User: The surface in question is mostly greasy, with valines, prolines and phenylalanines, but arginines and acids sit among them, and strand backbone offers hydrogen bonds. A binder has to cover the grease without stranding polar groups. The target is cystatin-B from Hydra vulgaris, and the binder is an antibody Fv with a heavy chain (HC) and a light chain (LC).
Target sequence: MSMPGGTTAMKDATDEVQHIIEKVKDQVLGKVNDALENYKAISFKTQVVAGVNYFIKVDIGNDRYIHLRVFRPLPFDNEKFELHSVQEHKSKEDELKYF
Starting binder, both chains: VH: QVQLPESGPRLVKPSETLSLTCSVSGEPVIREYTYWTWIRQHPGKGLEWIGNIFYTGRTYYSPSLKTRLTISIDTSKNQFYLRLNSATAADTAVYYCAREYSPVGEYATDAFGMDVWGQGTTVTVSS VL: DIVMTQSPLSLPVTPGEPASISCRSSQSVVYVLGYDWLDWYLQKPGQSPQLLIYLASYRASGVPDRFSGSGSGTYFTLKISRVEAEDVGVYYCMQRLGAPYTFGQGTKVEIK

In silico complex, binder last:
């Protein structure tokens, strides 16, 4: 059982996680150099902060991957998802870790 | 080791601006996933949240005070501030600053919530 | 606003005996991942508030294990298994899911 503030075990992406990456797609497009020939959430971890951080592996096509850190604020913040960090040039096998 | 001394005038005249400073020692005021928070306590009453500022600069204010309230950060002085315009006697209270902390990193830490508080400063609004 | 209602408002205790304080929110304080965004604070006489319990059931660092929090959704309890003289003061629950953050009225615990 992980404590609040630590990252959880890795889980397969859900429809909710796919929804999350869709909400920040414009922000991702502003930060990545590669074409997004696909945009599918593969796996994720979470972290309780002053909201929830999602660390998400995303398949962008042609065996290329990126990792996203997306912040989900508490409800009083209108629940706008914020892209806080991107790691480009990841492989399928690269581990999702805090970044 | 983190300390949050409050400072500012103890007496404010009605209609003037109530201005307080919280000095952050022991860590940078820009710390990821941290809210810096103002809370007050009227004489003989309970605690009332006033508002906070997120490390990104985004602010959240109590609706009852929102039109008069500004909270801000100065990174060069490692301080955050409370400004409450158009003070009235109803603003007489002890004012606390507090850190609302969320751990950062791979592993959990000891606390979430308002884990460090200043000592409090009494402000009286009177002619 | 989410209204937080504490019971009792005054709690005289005998040292060595257990104590229990309840807190009810006007709406659920549960958010994603199932955590309840509910804290407990103690304000000892003449002091600033101090964090006891966060996210309903997690003890803050340095808080003795005689303090425990439980509950979910809209109903929460703080228990002190054996009250000590140093535990006197006013206990507040607070929700920090919605703005404004709101505190309960406080429960004054004192030695009888």
């Amino acid at each position: 059982m992980s404590m609040p503030g630590g990252t959880t075990a890795m889980k397969d992406a859900t429809d909710e996680v796919q929804h999350i990456i869709e909400k920040v797609k414009d922000q991702v497009l502003g930060k990545v150099n590669d074409a997004l020939e696909n945009y599918k959430a593969i796996s994720f971890k979470t972290q309780v902060v002053a909201g929830v951080n999602y660390f998400i592996k995303v398949d962008i096509g042609n065996d290329r991957y990126i990792h996203l850190r997306v912040f989900r604020p508490l409800p009083f913040d209108n629940e706008k998802f914020e892209l806080h960090s991107v790691q480009e040039h990841k492989s399928k096998e690269d581990e999702l870790k805090y970044f | 080791q983190v300390q949050l001394p409050e400072s500012g005038p103890r007496l404010v005249k009605p209609s003037e601006t109530l201005s307080l400073t919280c000095s952050v020692s022991g860590e940078p005021v820009i710390r990821e996933y941290t809210y810096w928070t103002w809370i007050r306590q009227h004489p003989g009453k309970g605690l009332e949240w006033i508002g906070n500022i997120f490390y990104t600069g985004r602010t959240y204010y109590s609706p009852s005070l929102k039109t008069r309230l500004t909270i801000s950060i100065d990174t060069s002085k490692n301080q955050f501030y409370l400004r409450l315009n158009s003070a009235t006697a109803a603003d007489t209270a002890v004012y606390y600053c507090a850190r609302e902390y969320s751990p950062v990193g791979e592993y959990a830490t000891d606390a979430f919530g308002m884990d460090v508080w200043g000592q409090g400063t009494t402000v009286t609004v009177s002619s | 606003d989410i209204v937080m209602t504490q019971s009792p408002l005054s709690l005289p205790v005998t040292p060595g005996e257990p104590a229990s304080i309840s807190c009810r929110s006007s709406q659920s304080v549960v958010y994603v991942l199932g955590y309840d965004w509910l804290d407990w604070y103690l304000q000892k006489p003449g002091q600033s508030p101090q964090l006891l319990i966060y996210l309903a059931s997690y003890r803050a660092s340095g808080v003795p294990d005689r303090f425990s929090g439980s509950g979910s959704g809209t109903y929460f309890t703080l228990k002190i298994s054996r009250v000590e003289a140093e535990d006197v003061g006013v206990y507040y629950c607070m929700q920090r899911l919605g703005a404004p953050y709101t505190f309960g009225q406080g429960t004054k615990v004192e030695i009888k």
How does the starting design meet that surface?

Reply: Numbering runs sequentially along each chain shown. Every structure and outcome here is a computed, plausible prediction that no experiment has checked. In the model, HC Y33 sits among target V49, N53, F71 and H84, while HC F112 covers P4, G5, V48 and V49. HC E106 bonds with T7 and Y98. The light chain covers P73 to F76, and its L55 touches P4. Each design changes the running best, and its substitutions are kept only if it is predicted to be better.

User: Start with CDR-L1 and CDR-L2. Comment on whether LC Y31W/L55F favours or disfavours binding to the target.

Reply: It favours binding, by prediction, and both substitutions join the running best. Y31 packs on target P73, L74 and P75 and bonds to the backbone of P73. W31 gives up that bond but spreads onto G51, V52 and R72 as well. F55 keeps P4 and adds V48. Larger aromatic surface probably suits this greasy patch, though the two changes can't be credited separately.

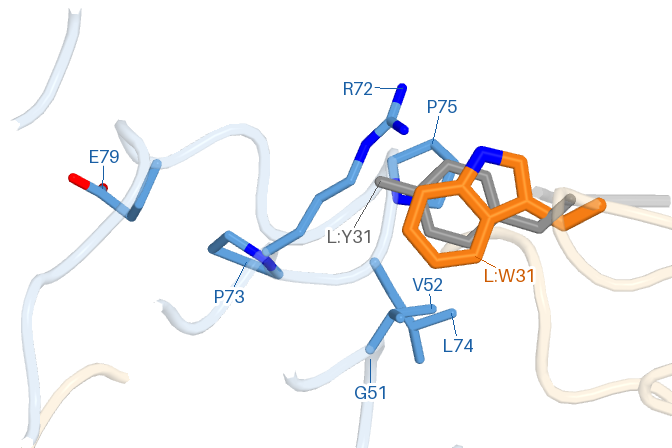
Close-up of LC Y31W, with the old side chain in gray, the new one in orange, and target residues including G51, R72, L74 and P75 in blue. The close-ups each come from a single predicted structure, whose polar contacts are dashed; a bond that most other predictions lack is treated as absent in the text.

User: Is binding to the target preserved in the HC G105S/LC Y35S variant?

Reply: No, it's predicted to be much reduced, and the running best stands. G105, in CDR-H3, bonds through its backbone to target Q47 and Y98; LC Y35, in CDR-L1, packs on P4 and V48. With both changed, the model finds no binding arrangement it trusts, so there are no new contacts to read. Serine is probably too small to replace the tyrosine ring, but G105S may matter just as much.

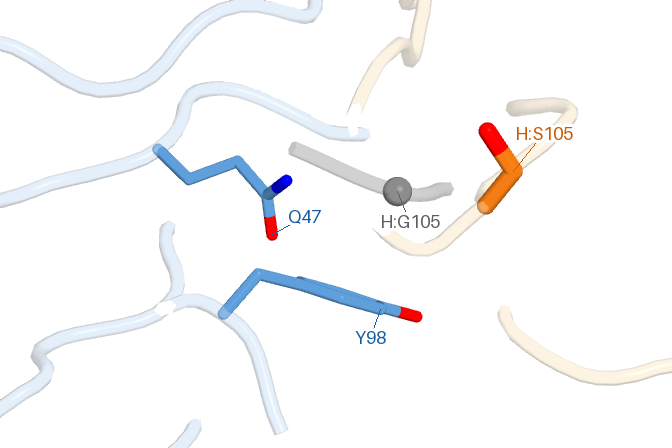
Close-up of HC G105S near target Q47 and Y98.

User: Would HC S102N/LC F55W strengthen how the binder grips the target?

Reply: No, it weakens the predicted grip severely, so neither substitution is kept. S102, in CDR-H3, packs on target V49, and its side chain bonds to the backbone of A50. LC F55 covers P4 and V48. The variant has no reliable modelled pose. Both new side chains are bulkier, which may crowd the contact, but the pair doesn't show which one is at fault.

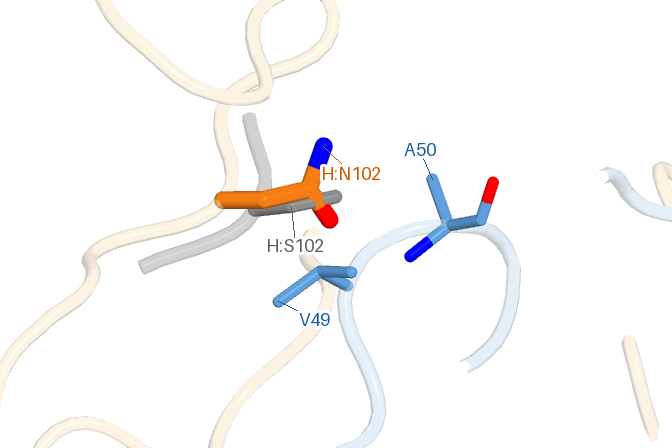
Close-up of HC S102N beside target V49 and A50.

User: I'd welcome your opinion on whether HC Y33I/LC W31F pushes the affinity of the binder up or down.

Reply: Down, and by a wide margin in the predictions; the running best is unchanged. Y33, in CDR-H1, packs on target V49, N53, F71 and H84 and bonds to N53, R69 and H84. Isoleucine is greasy but can't make those side-chain hydrogen bonds. W31 spans G51 to P75, and phenylalanine offers a smaller ring. Either loss could contribute, and the model can't place the variant with confidence.

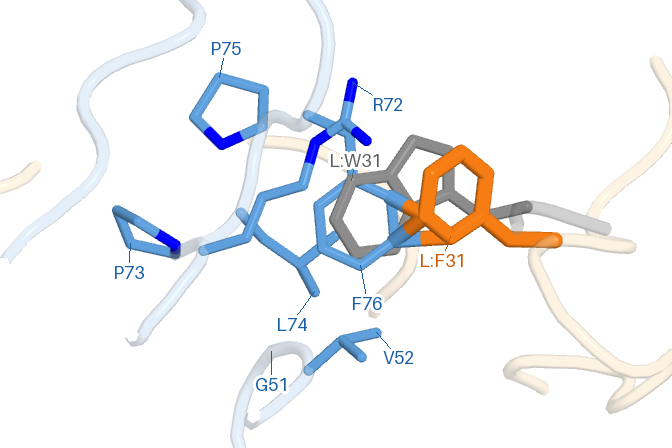
Close-up of LC W31F, with target G51, V52, R72 and P73 to F76 drawn.

User: Explain whether the HC Y60F/V104I variant gains or loses affinity for the target compared with the running best.

Reply: It gains affinity, according to the model, and both substitutions carry forward. In CDR-H2, Y60 packs on target F76 and D77 and bonds to D77; F60 keeps the packing without the bond. In CDR-H3, V104 only grazes Y98, while I104 grazes Q47 too. Elsewhere, LC W31 gains a hydrogen bond to E79. Perhaps the hydroxyl at 60 was worth little here, but the gain belongs to the pair.

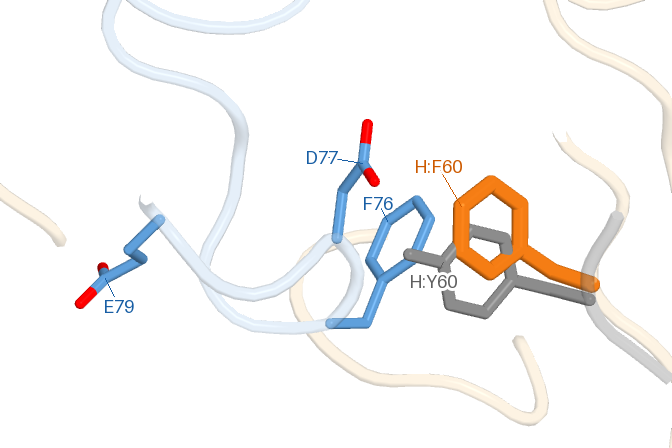
Close-up of HC Y60F, with target F76, D77 and E79 drawn.

User: Comment on whether LC F55W/Y101F favours or disfavours binding to the target.

Reply: It disfavours binding, with a large predicted drop, and F55 and Y101 stay. W55 holds target V48 but loses P4, and LC Y35 also comes off P4. F101, in CDR-L3, packs on F76 just as Y101 does. New hydrogen bonds appear from HC Y35 to D77 and between the backbones of LC L97 and F76, yet they don't rescue the design. Weaker cover over P4 is a plausible cause, not a proven one.

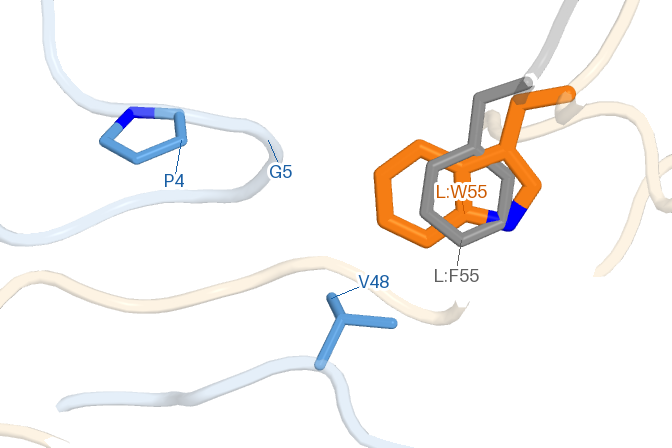
Close-up of LC F55W, with target P4, G5 and V48 drawn.

User: Is binding to the target preserved in the HC Y33N/Y35W variant?

Reply: No, it's sharply reduced in the predictions, and both tyrosines remain. N33 keeps only the packing on target V49, losing F71, H84 and the hydrogen bonds to N53, R69 and H84. W35, also in CDR-H1, just grazes A50, where Y35 packs on both A50 and F76. HC E106 loses its contacts with Y98 as well. Asparagine is probably too small and polar to fill the tyrosine's place.

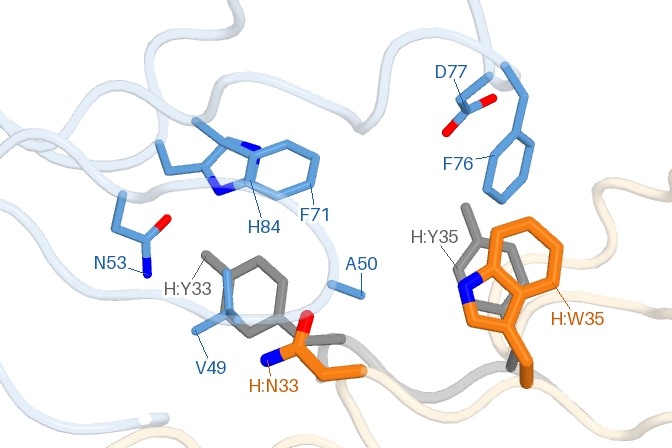
Close-up of HC Y33N and Y35W, with target residues including V49, F71, F76 and H84 drawn.

User: Would LC R96L/Y101H strengthen how the binder grips the target?

Reply: No, it weakens the predicted grip, plainly though not drastically, and the running best holds. Both positions are in CDR-L3. L96 grazes target L74 and F76 just as R96 does, and H101 still packs on F76. HC F54 loses A50 and HC R58 loses its packing on D77, while other contacts appear. These mixed shifts don't clearly explain the result.

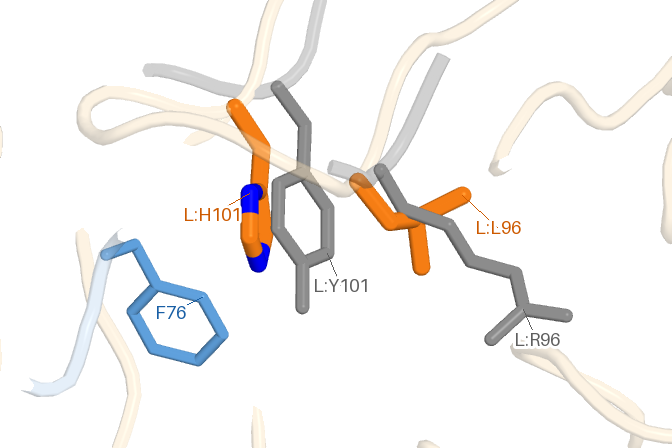
Close-up of LC R96L and Y101H around target F76.

User: I'd welcome your opinion on whether LC F55L/Y101F pushes the affinity of the binder up or down.

Reply: Down, a clear but not extreme predicted loss, so F55 and Y101 are retained. L55 still touches target P4 but no longer V48, probably because leucine offers less surface than an aromatic ring. F101 keeps its packing on F76. Since both substitutions came together, the decline can't be pinned on position 55 alone.

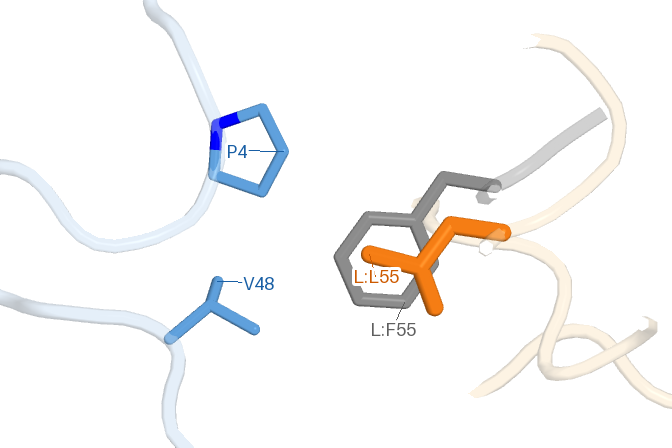
Close-up of LC F55L, with target P4 and V48 drawn.

User: Explain whether the HC E106D/F112L variant gains or loses affinity for the target compared with the running best.

Reply: It gains affinity in the predictions, and both CDR-H3 substitutions are carried forward. D106 keeps everything E106 does: hydrogen bonds to target T7 and to the backbone of Y98, plus packing on Y98. L112 holds V48 and V49 but gives up P4 and G5. In return, HC E32 bonds to Y98, P103 packs on V49, and I104 packs on Y98. The shorter acid keeps its charge, which may be what counts there, but neither change is tested alone.

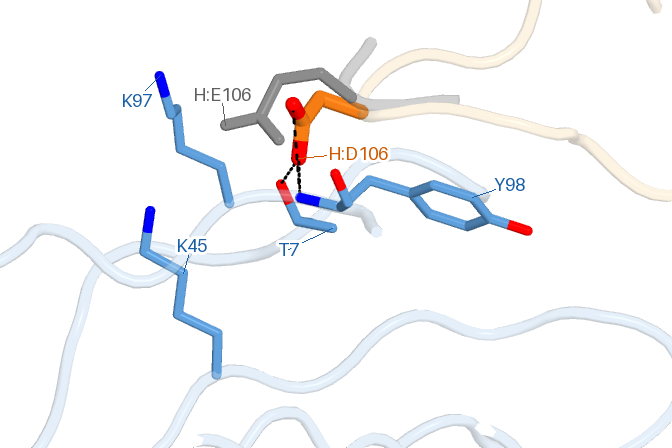
Close-up of HC E106D, with target T7, K45, K97 and Y98 drawn.

User: Comment on whether HC Y33D/LC G98E favours or disfavours binding to the target.

Reply: It disfavours binding strongly, by prediction, and is not kept. An acid at HC 33 might seem to suit target R69, but it can't replace the tyrosine ring packed among V49, F71 and H84. LC G98, in CDR-L3, merely grazes F76, and E98 brings a charge to that greasy neighbour. The model offers no dependable pose, so the blame stays shared.

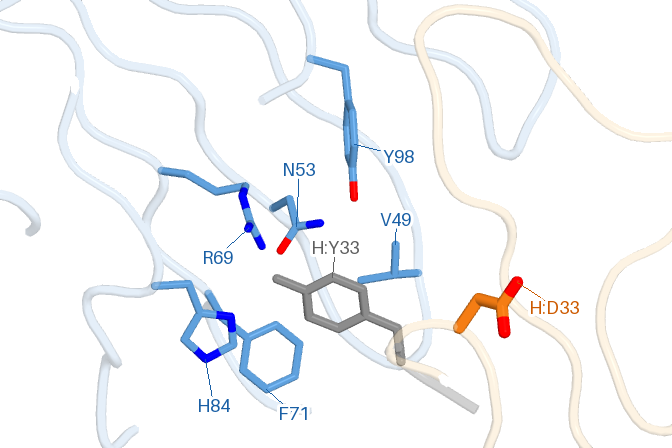
Close-up of HC Y33D, with target residues including V49, R69, F71 and H84 drawn.

User: Is binding to the target preserved in the HC D106L/LC Y54F variant?

Reply: No, it's greatly reduced in the model, and D106 and Y54 stay. L106 still packs on target Y98 but loses every hydrogen bond to T7 and Y98; leucine has no polar group with which to remake the side-chain ones. HC G105 also loses its backbone bond to Q47. F54, in the light-chain framework, keeps P4 and adds M3, so its visible contacts suggest no harm, though they don't clear it.

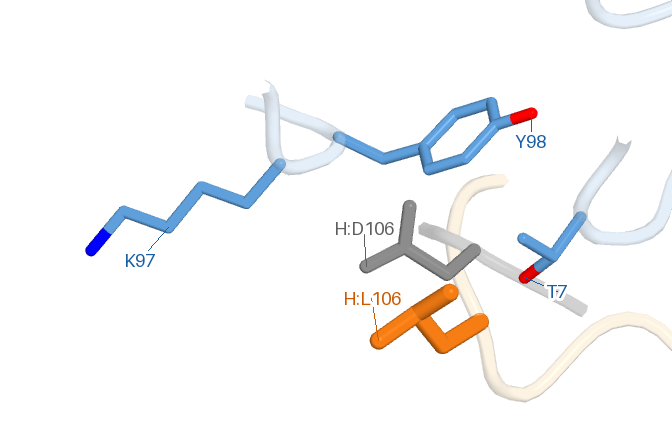
Close-up of HC D106L, with target T7, K97 and Y98 drawn.

User: Would HC Y33R/G105V strengthen how the binder grips the target?

Reply: No, the predicted grip is far weaker, and the running best is untouched. R33 removes the aromatic ring and puts a positive charge where Y33 bonds with target R69, an unpromising match. G105 bonds to Q47 through its backbone, and valine adds bulk there. No credible pose emerges, so the two effects can't be separated.

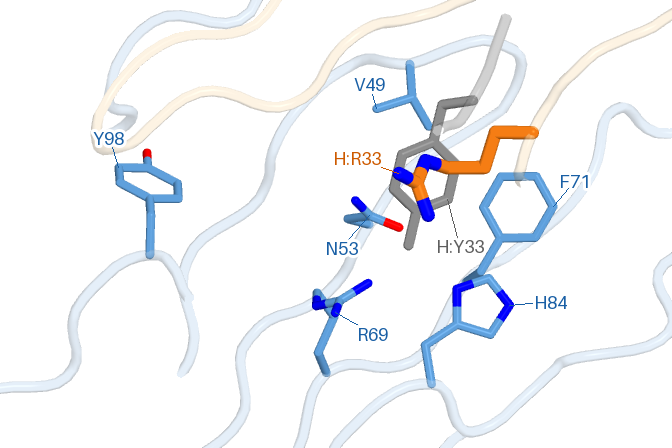
Close-up of HC Y33R, with target residues including N53, R69, F71 and H84 drawn.

User: I'd welcome your opinion on whether HC E32W/D106M pushes the affinity of the binder up or down.

Reply: Down, steeply, in the predictions, and both acids are kept. E32, in CDR-H1, bonds to target Y98, while D106 bonds to T7 and Y98. Tryptophan and methionine both remove a negative charge, and methionine can't replace the acid's hydrogen bonds. That probably hurts, although the modelled pose is too uncertain to show how.

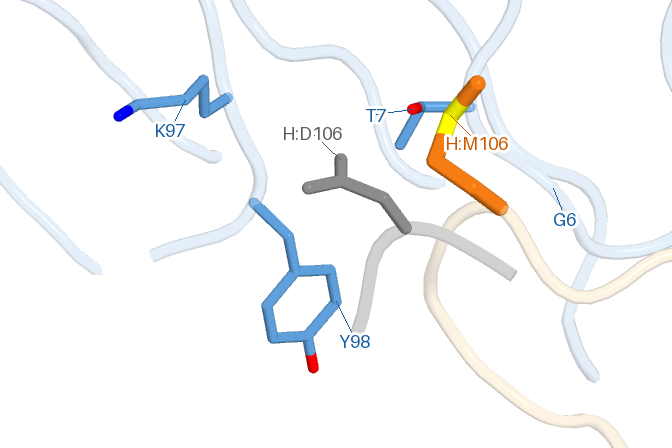
Close-up of HC D106M laid onto the earlier design's pose, with target G6, T7, K97 and Y98 drawn.

User: Explain whether the LC W31R/L97F variant gains or loses affinity for the target compared with the running best.

Reply: It loses affinity, heavily by the model's estimate, so W31 and L97 remain. W31 packs from target G51 across R72 to P75 and E79, and bonds to E79. Arginine might pair with E79, but it gives up the broad aromatic surface and brings its charge near R72. L97, in CDR-L3, packs on P75, and phenylalanine is bulkier. Without a trustworthy pose, neither is singled out.

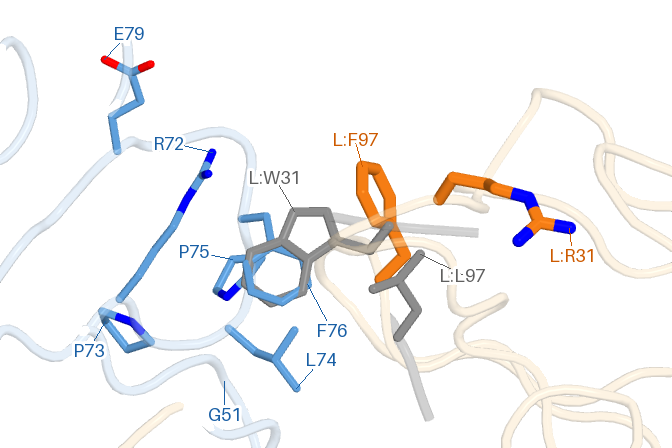
Close-up of LC W31R and L97F, with target residues including R72, L74, P75 and E79 drawn.

User: Comment on whether HC G105M/L112V favours or disfavours binding to the target.

Reply: It disfavours binding, with another large predicted loss, and neither substitution is kept. M105 only grazes target Q47 and F99, without the backbone bond to Q47. V112 holds no lasting contact, where L112 packs on V48 and V49; valine's smaller side chain may fall short. The HC E32 and I104 contacts with Y98 vanish too.

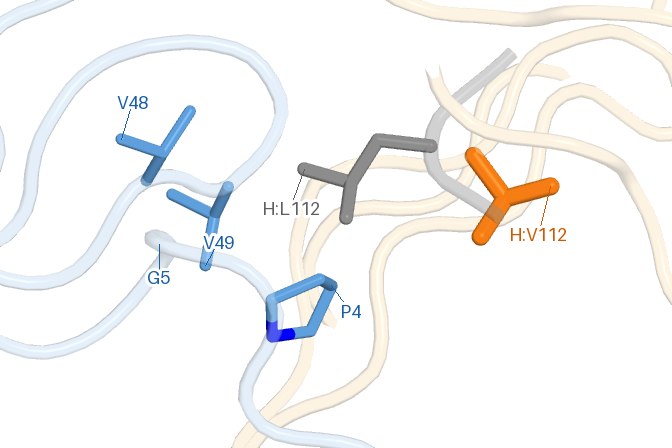
Close-up of HC L112V, with target P4, G5, V48 and V49 drawn.

User: Which design stands as the overall best, and what does this target want from a binder?

Reply: The best is the start plus LC Y31W/L55F and HC Y60F/V104I/E106D/F112L, predicted to bind far better than the start.
Final binder, both chains: VH: QVQLPESGPRLVKPSETLSLTCSVSGEPVIREYTYWTWIRQHPGKGLEWIGNIFYTGRTFYSPSLKTRLTISIDTSKNQFYLRLNSATAADTAVYYCAREYSPIGDYATDALGMDVWGQGTTVTVSS VL: DIVMTQSPLSLPVTPGEPASISCRSSQSVVWVLGYDWLDWYLQKPGQSPQLLIYFASYRASGVPDRFSGSGSGTYFTLKISRVEAEDVGVYYCMQRLGAPYTFGQGTKVEIK

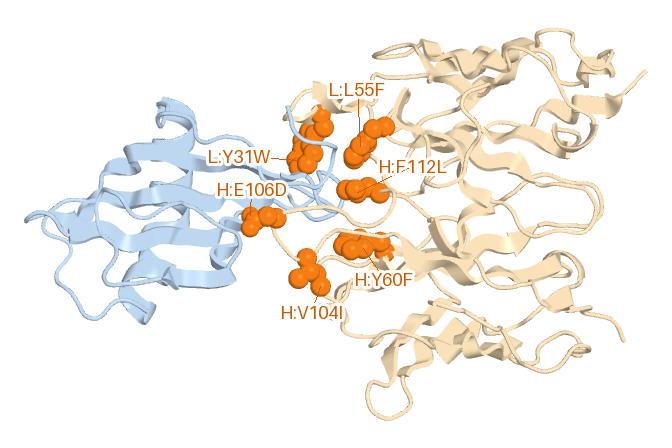
The whole final complex, with the target in pale blue, the binder in pale orange, and side chains that differ from the start as orange spheres.

The predictions favour an aromatic ring with hydrogen-bonding ability at HC 33: isoleucine, asparagine, aspartate and arginine all coincide with large losses. They favour a short acid at HC 106, facing target T7 and Y98, over leucine or methionine. Glycine looks safest at HC 105, where serine, valine and methionine all sit in failed designs. Leucine suits HC 112 better than valine appears to, and phenylalanine is well tolerated at HC 60.

On the light chain, tryptophan at 31 fits the stretch from G51 to E79, and phenylalanine at 55 covers P4 and V48. Y101 is best left alone, since every design that changes it falls. Avoid stripping polar groups from HC 33 and 106, or shrinking the rings at LC 31 and 55. All these substitutions were tested in pairs, so each lesson about a single position remains a likely reading, not an isolated effect.